# Side-chain swaps in a minibinder for a precorrin-2 dehydrogenase family protein

The target is a precorrin-2 dehydrogenase/sirohydrochlorin ferrochelatase family protein, or possibly one domain of it, from an unclassified Thiomicrorhabdus.

Target sequence: MGYLPIWINIKNEHCLVVGGGSIAARRADQFIKAGAIVTVIAPELKSEMKHHLANGDIVWDVDTFSADTMAHLPHPKYVISAIEDDSITQAVFRYCKHHNIPINVAGQAEICDFMLPAIIDL

Starting binder: GDEEDWVNADESDDEVRRFLRQARDLLMEELGLEDVDPEDVQISLSKRGVIRVKIGNVTIKMKFKESDIKGKSTTELAEFVAKRLAELFRKAQ

Co-folded model of the target and the binder:
């Protein structure tokens, strides 16, 4: 385990979240608060993510992730995968590794390139 | 950077721009936006066939399948696209 806490400036950088549920929304919130340009790829959004959409804090790309989906997006600086489907998670992970994109896979710390600190939402 | 080329409804005089204006008008009708300036409903199309729509704070992107496009006239396509986008914008409420 070789995680180094650092501060990075991601203002106006493109960041990608795969998934539209509650976990995805909380991860997206950290990118949003840092001023990133956030795209969310999901076929549907749950209520917490809909709030981000309504506030203008994300662009909703209505799709199920595939390598083809990535072809019409700017190269993301960071990717978070927060989807339960293992085959889609694996596709996102392999894409990111192939393209040298840092990835966080929610619930699978062993394969994350970076960790997000806990949000203060007790 | 790597910006995708987008064609906007506000540009003049080709089939794509006419399609986008027609889709915008139909979308506004579907959403009941009669008192909104059409210039405040942003609709654009990328070379890869992705439609992007911004209304107020909400930005939605969608790529339509070739099976949804094939065999449709420009008007039929605008109607189809407008209905699908209206459903998505209603869900965003």
């Amino acid at each position: 385990m070789g995680y180094l806490p650092i501060w990075i400036n991601i203002k106006n950088e493109h960041c990608l979240v795969v998934g539209g549920g509650s976990i995805a929304a909380r991860r997206a919130d950290q990118f949003i608060k840092a001023g990133a340009i956030v795209t969310v790829i999901a076929p549907e959004l749950k209520s917490e993510m809909k709030h981000h959409l309504a506030n203008g804090d994300i662009v909703w790309d209505v799709d199920t992730f595939s390598a083809d989906t990535m072809a019409h997006l700017p190269h993301p600086k960071y990717v978070i995968s927060a989807i339960e489907d293992d085959s889609i998670t694996q596709a996102v992970f392999r894409y990111c590794k192939h393209h040298n994109i840092p990835i966080n896979v929610a619930g699978q710390a062993e394969i994350c390139d970076f960790m997000l600190p806990a949000i203060i939402d007790l | 950077g790597d910006e995708e080329d987008w064609v906007n409804a506000d540009e003049s005089d080709d089939e794509v721009r006419r399609f986008l204006r027609q889709a915008r008008d139909l979308l506004m009708e579907e959403l009941g936006l009669e008192d909104v300036d059409p210039e405040d409903v942003q609709i654009s199309l990328s070379k890869r066939g992705v439609i992007r729509v911004k209304i107020g704070n909400v930005t939605i992107k969608m790529k339509f399948k070739e099976s949804d496009i094939k065999g449709k006239s420009t008007t039929e396509l605008a109607e189809f696209v407008a209905k699908r986008l209206a459903e998505l914008f209603r869900k965003a409420q």

The structures and binding changes described here were all predicted by computer, and none was observed in an experiment.

1. When Asn57→Lys and Lys61→Ile were introduced into the starting binder, predicted binding improved. Loop position 57 touched the target's Asn55 before and after. Position 61, on the binder's third strand, kept its backbone hydrogen bonds to the target's Trp60 and Val62 and still lay against Val59 and Asp61. Isoleucine favors strands and offers a compact, nonpolar surface, which may have suited this pairing, although either swap could have supplied the gain. This variant became the reference.

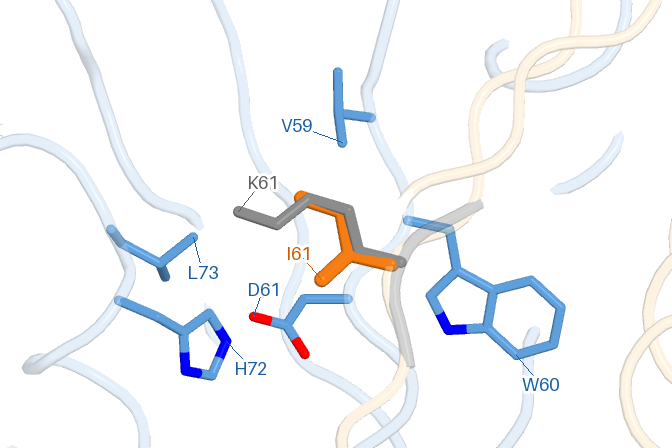
Lys61→Ile near the target's Val59, Trp60 and Asp61, with the old side chain in gray, the new one in orange and target residues in blue. Here and below, any dashes link polar atoms that lie close in one sampled model; the discussion ignores those that don't recur across predictions.

2. Glu4→Leu with Ile61→Thr was predicted to be binding-neutral. Leu4, in the binder's opening loop, rested on the target's His72 as glutamate had. Thr61 kept the backbone pairing but traded packing on the target's Val59 and Asp61 for a hydrogen bond to Asp61. Threonine shares isoleucine's branching at the beta carbon, so shape may have mattered more than polarity. The reference stayed as it was.

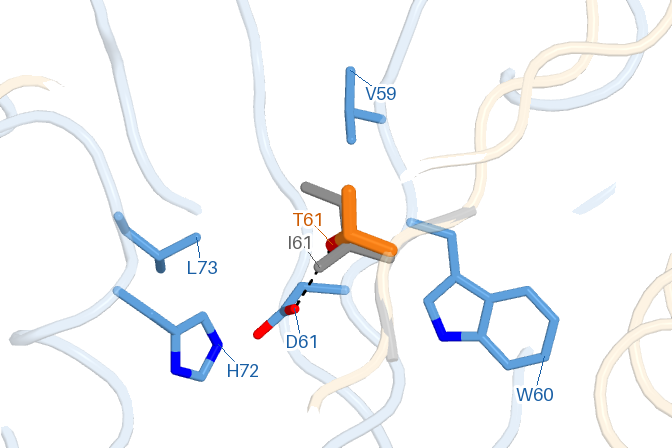
Ile61→Thr beside the target's Val59, Trp60 and Asp61.

3. In the Thr59→Leu and Leu88→Trp variant, the binder's modelled hold on the target was far weaker. Leu59, on the third strand, still touched the target's Val59 and bonded to the backbone of Trp60. Trp88, on the second helix, still met the target's Trp60 and Val62. Elsewhere, the binder's Met62 reached the target's Val62, while its Lys63 lost a salt bridge to Asp68. The added bulk may have shifted the fit, and both swaps were dropped.

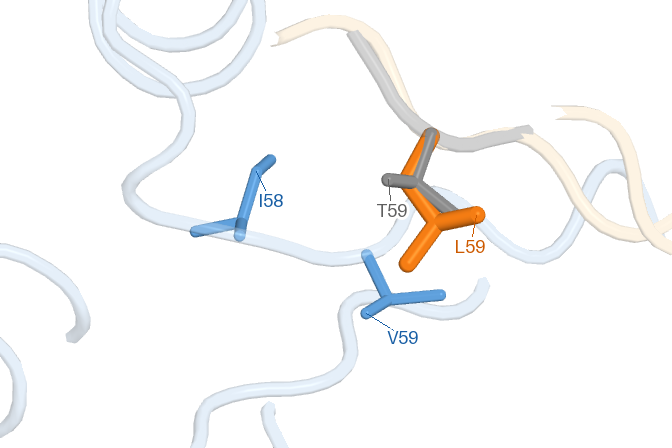
Thr59→Leu with the target's Ile58 and Val59.

4. Predicted affinity after Thr59→Ile and Ile61→Tyr stood below that of the reference. Both binder positions kept their packing partners and backbone bonds along the target's strand, but the bridge from the binder's Lys63 to the target's Asp68 disappeared again. These side chains sit next to each other on one face of the strand, where enlarging both may have caused crowding. Neither was kept.

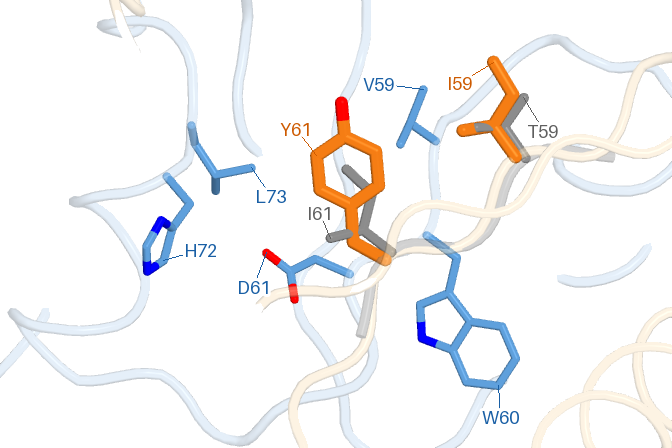
Ile61→Tyr and Thr59→Ile across from the target's Val59, Trp60 and Asp61.

5. With Lys57→Leu and Thr59→Trp applied, the prediction was for weaker binding. Leu57 still lay on the target's Asn55, and Trp59 kept threonine's contacts with Val59 and Trp60. The binder's Lys63 even gained a salt bridge to the target's Asp63. The contacts did not explain the decline, though this was another discarded variant that had replaced Thr59.

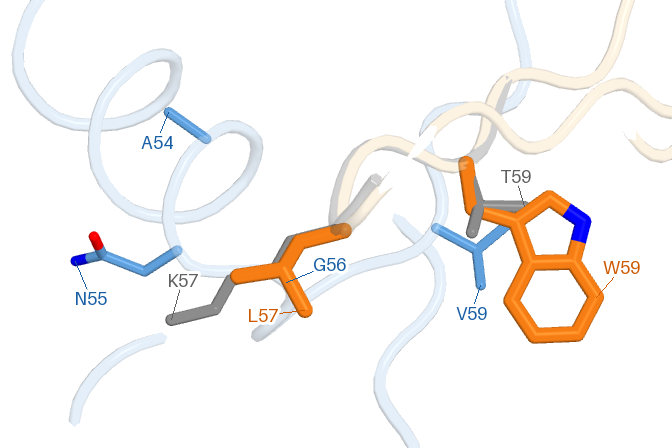
Thr59→Trp and Lys57→Leu near the target's Ala54, Asn55 and Val59.

6. Swapping in Glu4→Gln and Lys91→Glu left the binder predicted to bind much like the reference. Gln4 let go of the target's His72. On the second helix, Lys91 had formed a salt bridge with the target's Glu44 and a hydrogen bond involving the backbone at Lys50, whereas Glu91 only grazed Lys50 and Trp60. The binder's Met62 picked up the target's Val62. The lost contacts seemed to be worth little, or were compensated, and the reference was retained.

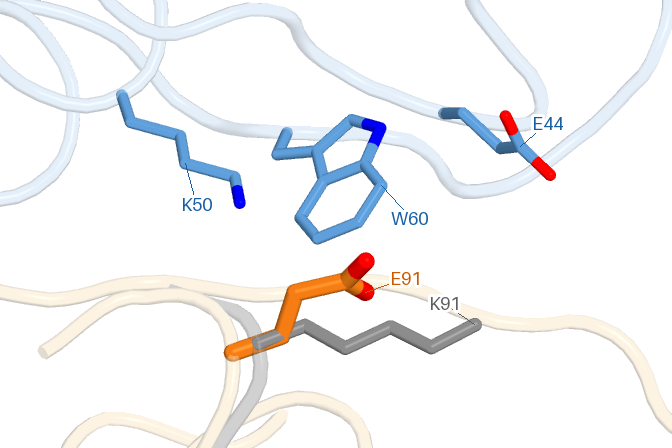
Lys91→Glu among the target's Glu44, Lys50 and Trp60.

7. When Val50→Asn and Thr59→Phe went into the reference, computed binding declined. Asn50, on the binder's second strand, stayed against the target's His72. Phe59 preserved the contacts with the target's Val59 and Trp60, but the binder's Lys63 lost its bridge to Asp68. A larger nonpolar group at 59 had once more found no new partner, although Asn50 could have shared the blame. The pair was set aside.

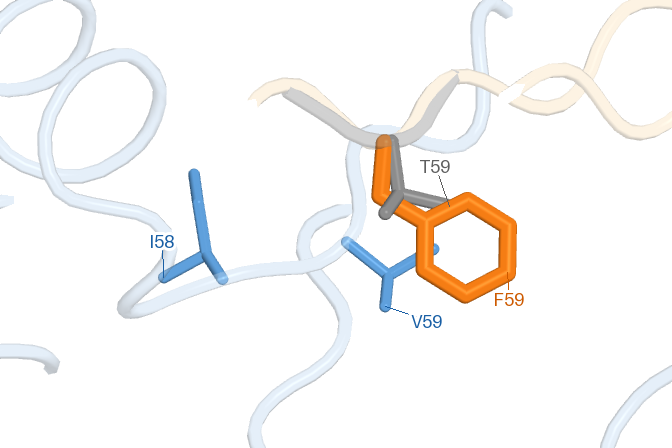
Thr59→Phe next to the target's Ile58 and Val59.

8. Gly1→Tyr with Ile60→Leu came out neutral for predicted binding. Tyrosine gave the binder's previously unengaged N-terminus a contact with the target's Val59, and Leu60, on the third strand, packed on the target's Trp60 as isoleucine had. A similar aliphatic group apparently served that ring equally well, while a contact from a flexible chain end may have added little. Neither swap was adopted.

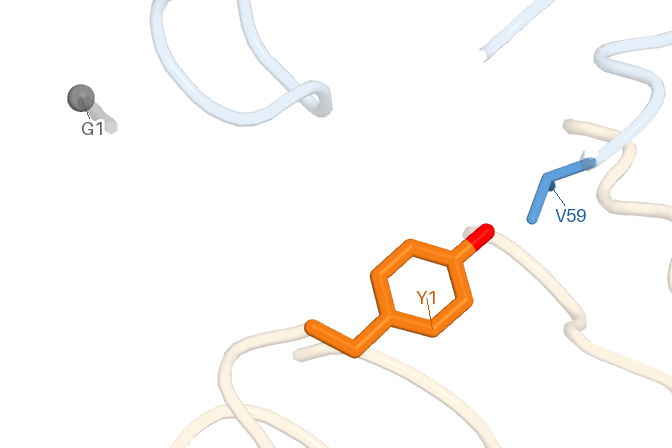
Gly1→Tyr by the target's Val59, with the old binder superimposed on the new pose.

9. In the Thr59→Glu and Lys63→Asn variant, the predicted grip on the target was weaker. Glu59 kept the usual contacts with the target's Val59 and Trp60. Asn63, farther along the same strand, was too short and lacked the charge to replace lysine's bridge to the target's Asp68, and it only brushed Val62. Either that loss or the placing of an acid near the target's Asp61 might have hurt. The reference carried on unchanged.

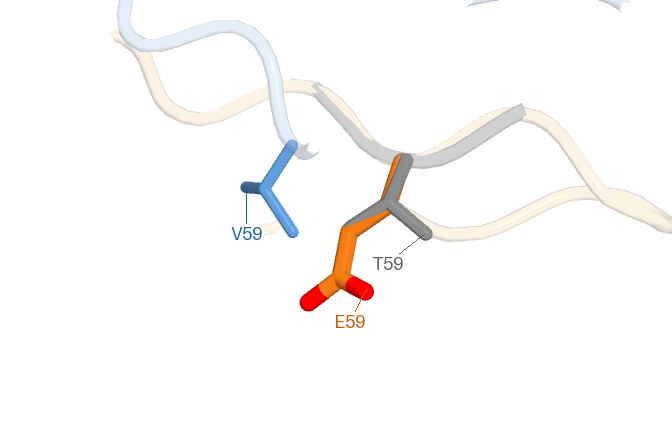
Thr59→Glu opposite the target's Val59.

10. Modelled affinity after Glu4→Ala and Ile61→Tyr fell below that of the reference. Ala4 lost the target's His72, while Tyr61 kept its strand contacts and also reached His72 and Leu73. The binder's Gly1 gained a backbone hydrogen bond to Leu73, and its Lys63 switched from the target's Asp68 to Asp63. Both Tyr61 variants had now been rejected, suggesting that the ring fitted poorly despite its longer reach, though it was never tried alone.

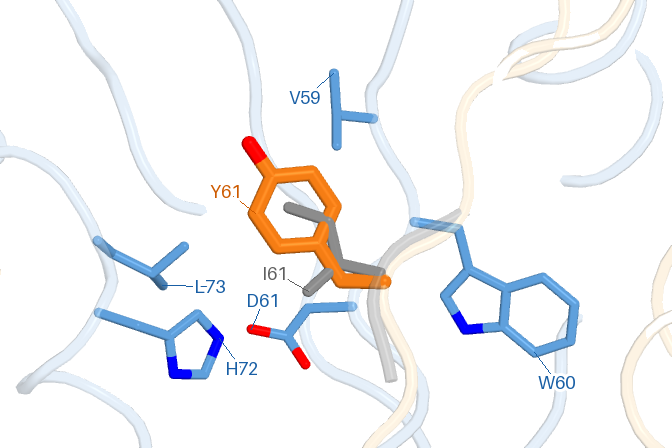
Ile61→Tyr with the target's Val59, Asp61, His72 and Leu73.

11. With Val50→Asn and Leu88→Val applied, binding was expected to persist about unchanged. Asn50 again lay on the target's His72. The shorter Val88 held on to the target's Trp60 but no longer reached Val62, which the binder's Met62 now touched, perhaps making up the difference. The variant was not kept, but its tolerance of Asn50 made Phe59 the likelier culprit in variant 7.

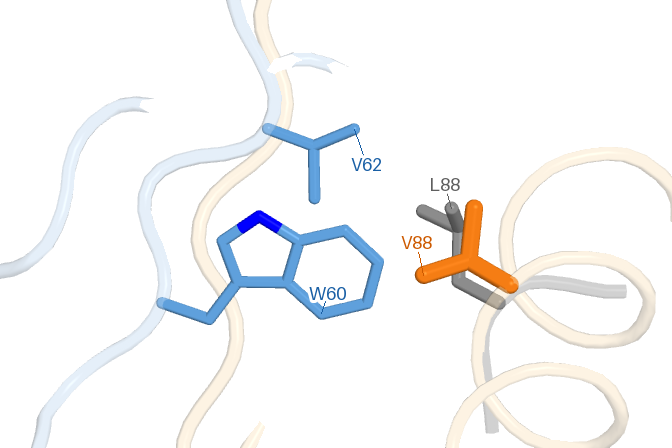
Leu88→Val facing the target's Trp60 and Val62.

12. Swapping in Arg48→Thr and Lys91→Glu gave a binder on a par with the reference in the prediction. Arg48, in a loop, had packed on the target's Ala71 and His72 and hydrogen-bonded to the Ala71 backbone, and threonine kept none of this. Glu91 exchanged lysine's contacts for a salt bridge with the target's Lys50. The binder's Met62 gained Val62 and its Lys63 lost Asp68, so losing that bridge did not always mean a predicted decline. The reference remained in place.

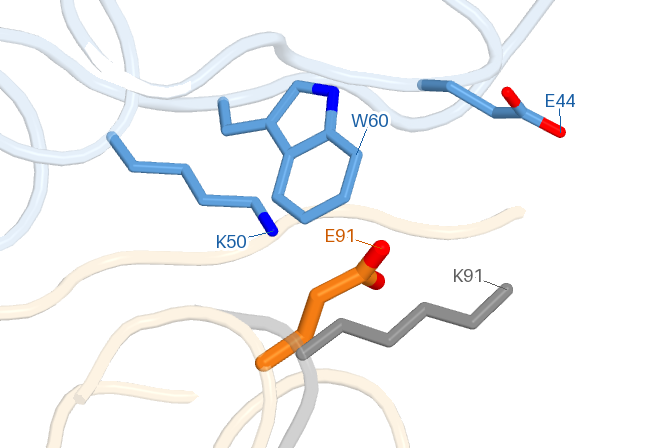
Lys91→Glu in relation to the target's Glu44, Lys50 and Trp60.

13. When Asp2→Ala and Glu4→Gly were introduced, computed binding held steady. The binder's Asp2 had only skimmed the target's Leu73, Pro74 and His75, and Glu4 had leaned on His72. Neither replacement made a lasting contact, which suggested that these acidic side chains contributed little. The swaps were not carried forward.

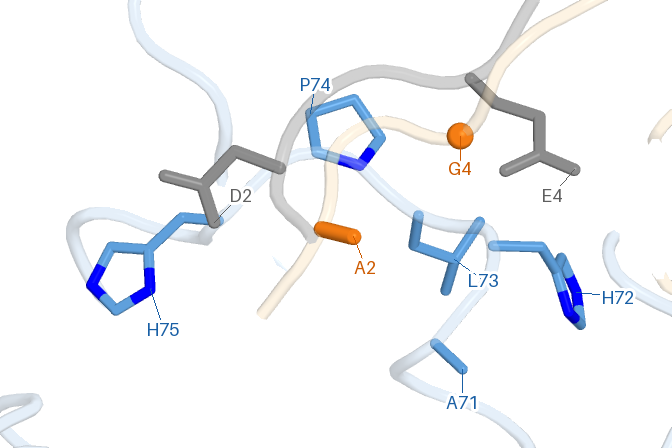
Asp2→Ala and Glu4→Gly near the target's His72, Leu73, Pro74 and His75.

14. Lys63→Met with Lys91→Arg was a large loss for predicted binding, and was discarded. Uncharged Met63 could not bridge to the target's Asp68 and made only glancing contact with it and His72. Arg91 reproduced lysine's interactions with the target's Glu44 and Lys50. The missing bridge was the visible change, but variant 12 had tolerated its absence, so the contacts did not account for the size of the drop.

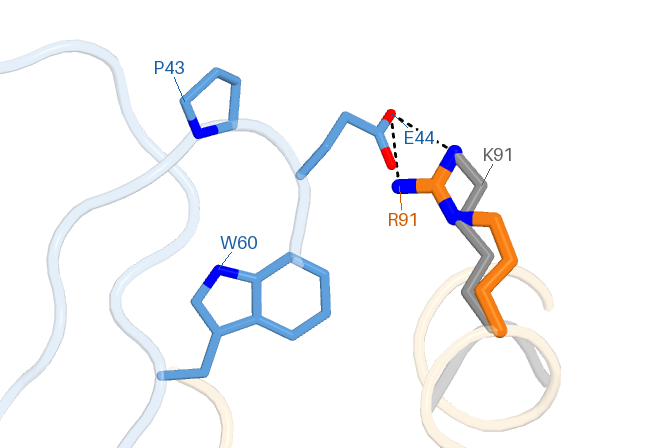
Lys91→Arg alongside the target's Pro43, Glu44 and Trp60.

15. In the Glu4→Pro and Lys91→Gln variant, the binder's predicted hold was stronger. Pro4 gave up the target's His72. Gln91 gave up the Glu44 salt bridge and the hydrogen bond at Lys50, and packed against the target's Lys50 and Trp60 instead. A neutral side chain may have settled more comfortably beside that lysine and ring, and proline may have stiffened the opening loop, but the effects could not be separated. This became the new reference.

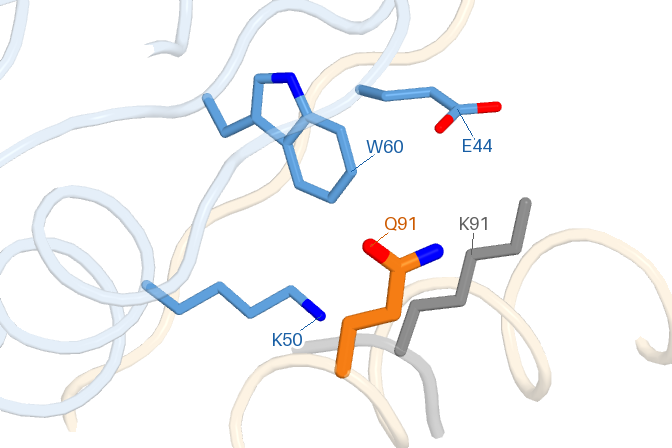
Lys91→Gln amid the target's Glu44, Lys50 and Trp60.

16. Predicted affinity after Gly49→Leu and Lys63→Pro stood level with that of the new reference. Position 49, on the binder's second strand, had no stable target contact either way. In this reference Lys63 was already only brushing the target's Asp68, and Pro63 rested on Asp63 instead. With no salt bridge left to lose, the lysine may have been easier to replace. Neither swap was taken up.

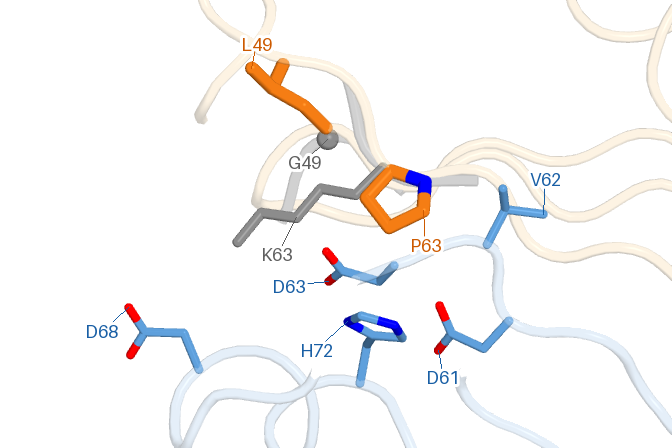
Lys63→Pro and Gly49→Leu with the target's Val62, Asp63, Asp68 and His72.

17. With Val16→Leu and Arg24→Gln applied, binding was predicted to weaken. Both positions lay on the binder's first helix and made no steady contact with the target before or after. Yet the binder's Gln91 lost its packing on the target's Lys50 and Trp60. A change within the binder's own fold may have nudged the second helix out of place, and the swaps were dropped.

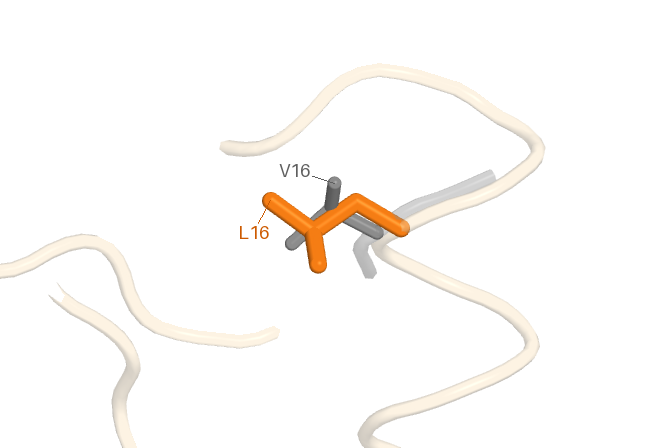
Val16→Leu, with no target residue close enough to be drawn.

The best design overall was variant 15, which carried Glu4→Pro, Asn57→Lys, Lys61→Ile and Lys91→Gln. It was predicted to bind better than the starting design, with a confidently modelled interface.

Final binder: GDEPDWVNADESDDEVRRFLRQARDLLMEELGLEDVDPEDVQISLSKRGVIRVKIGKVTIIMKFKESDIKGKSTTELAEFVAKRLAELFRQAQ

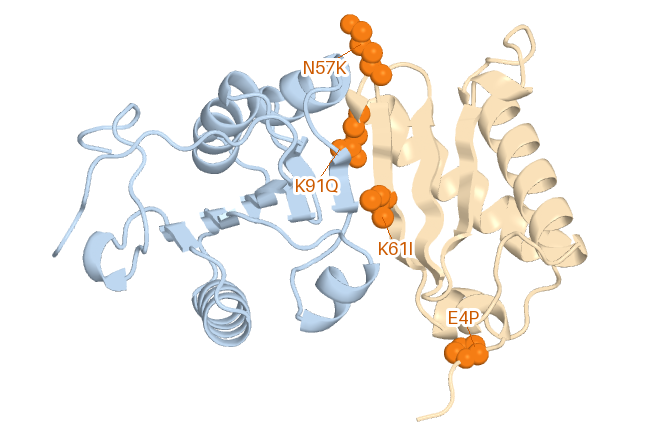
The final complex, with the target in pale blue, the binder in pale orange and the side chains that differ from the start as orange spheres.

For this target, the predictions favor a binder strand that pairs with the backbone at the target's Trp60 and Val62, using binder positions 59 and 61. They favor keeping threonine at 59, since every variant with Leu, Ile, Trp, Phe or Glu there fared worse, though each carried a second swap. At 61 they favor a compact, beta-branched side chain, isoleucine or threonine, over tyrosine.

Around that pairing, they favor modest aliphatic groups against the target's Trp60: isoleucine or leucine at binder position 60, and leucine or valine at 88. At 91 the best design has a neutral glutamine lying on the target's Lys50 and Trp60. The binder's Val58 and Ala92 cover the target's Leu53, its Lys57 meets Asn55, and its Val50 meets His72, where asparagine also appears acceptable.

The binder's N-terminal side chains and Arg48 look largely dispensable. Lys63 calls for care while it bridges to the target's Asp68, although the final design does without that bridge. The predictions argue against adding bulk at 59, 61 or 88, and against assuming that the first helix is free to change because it does not touch the target.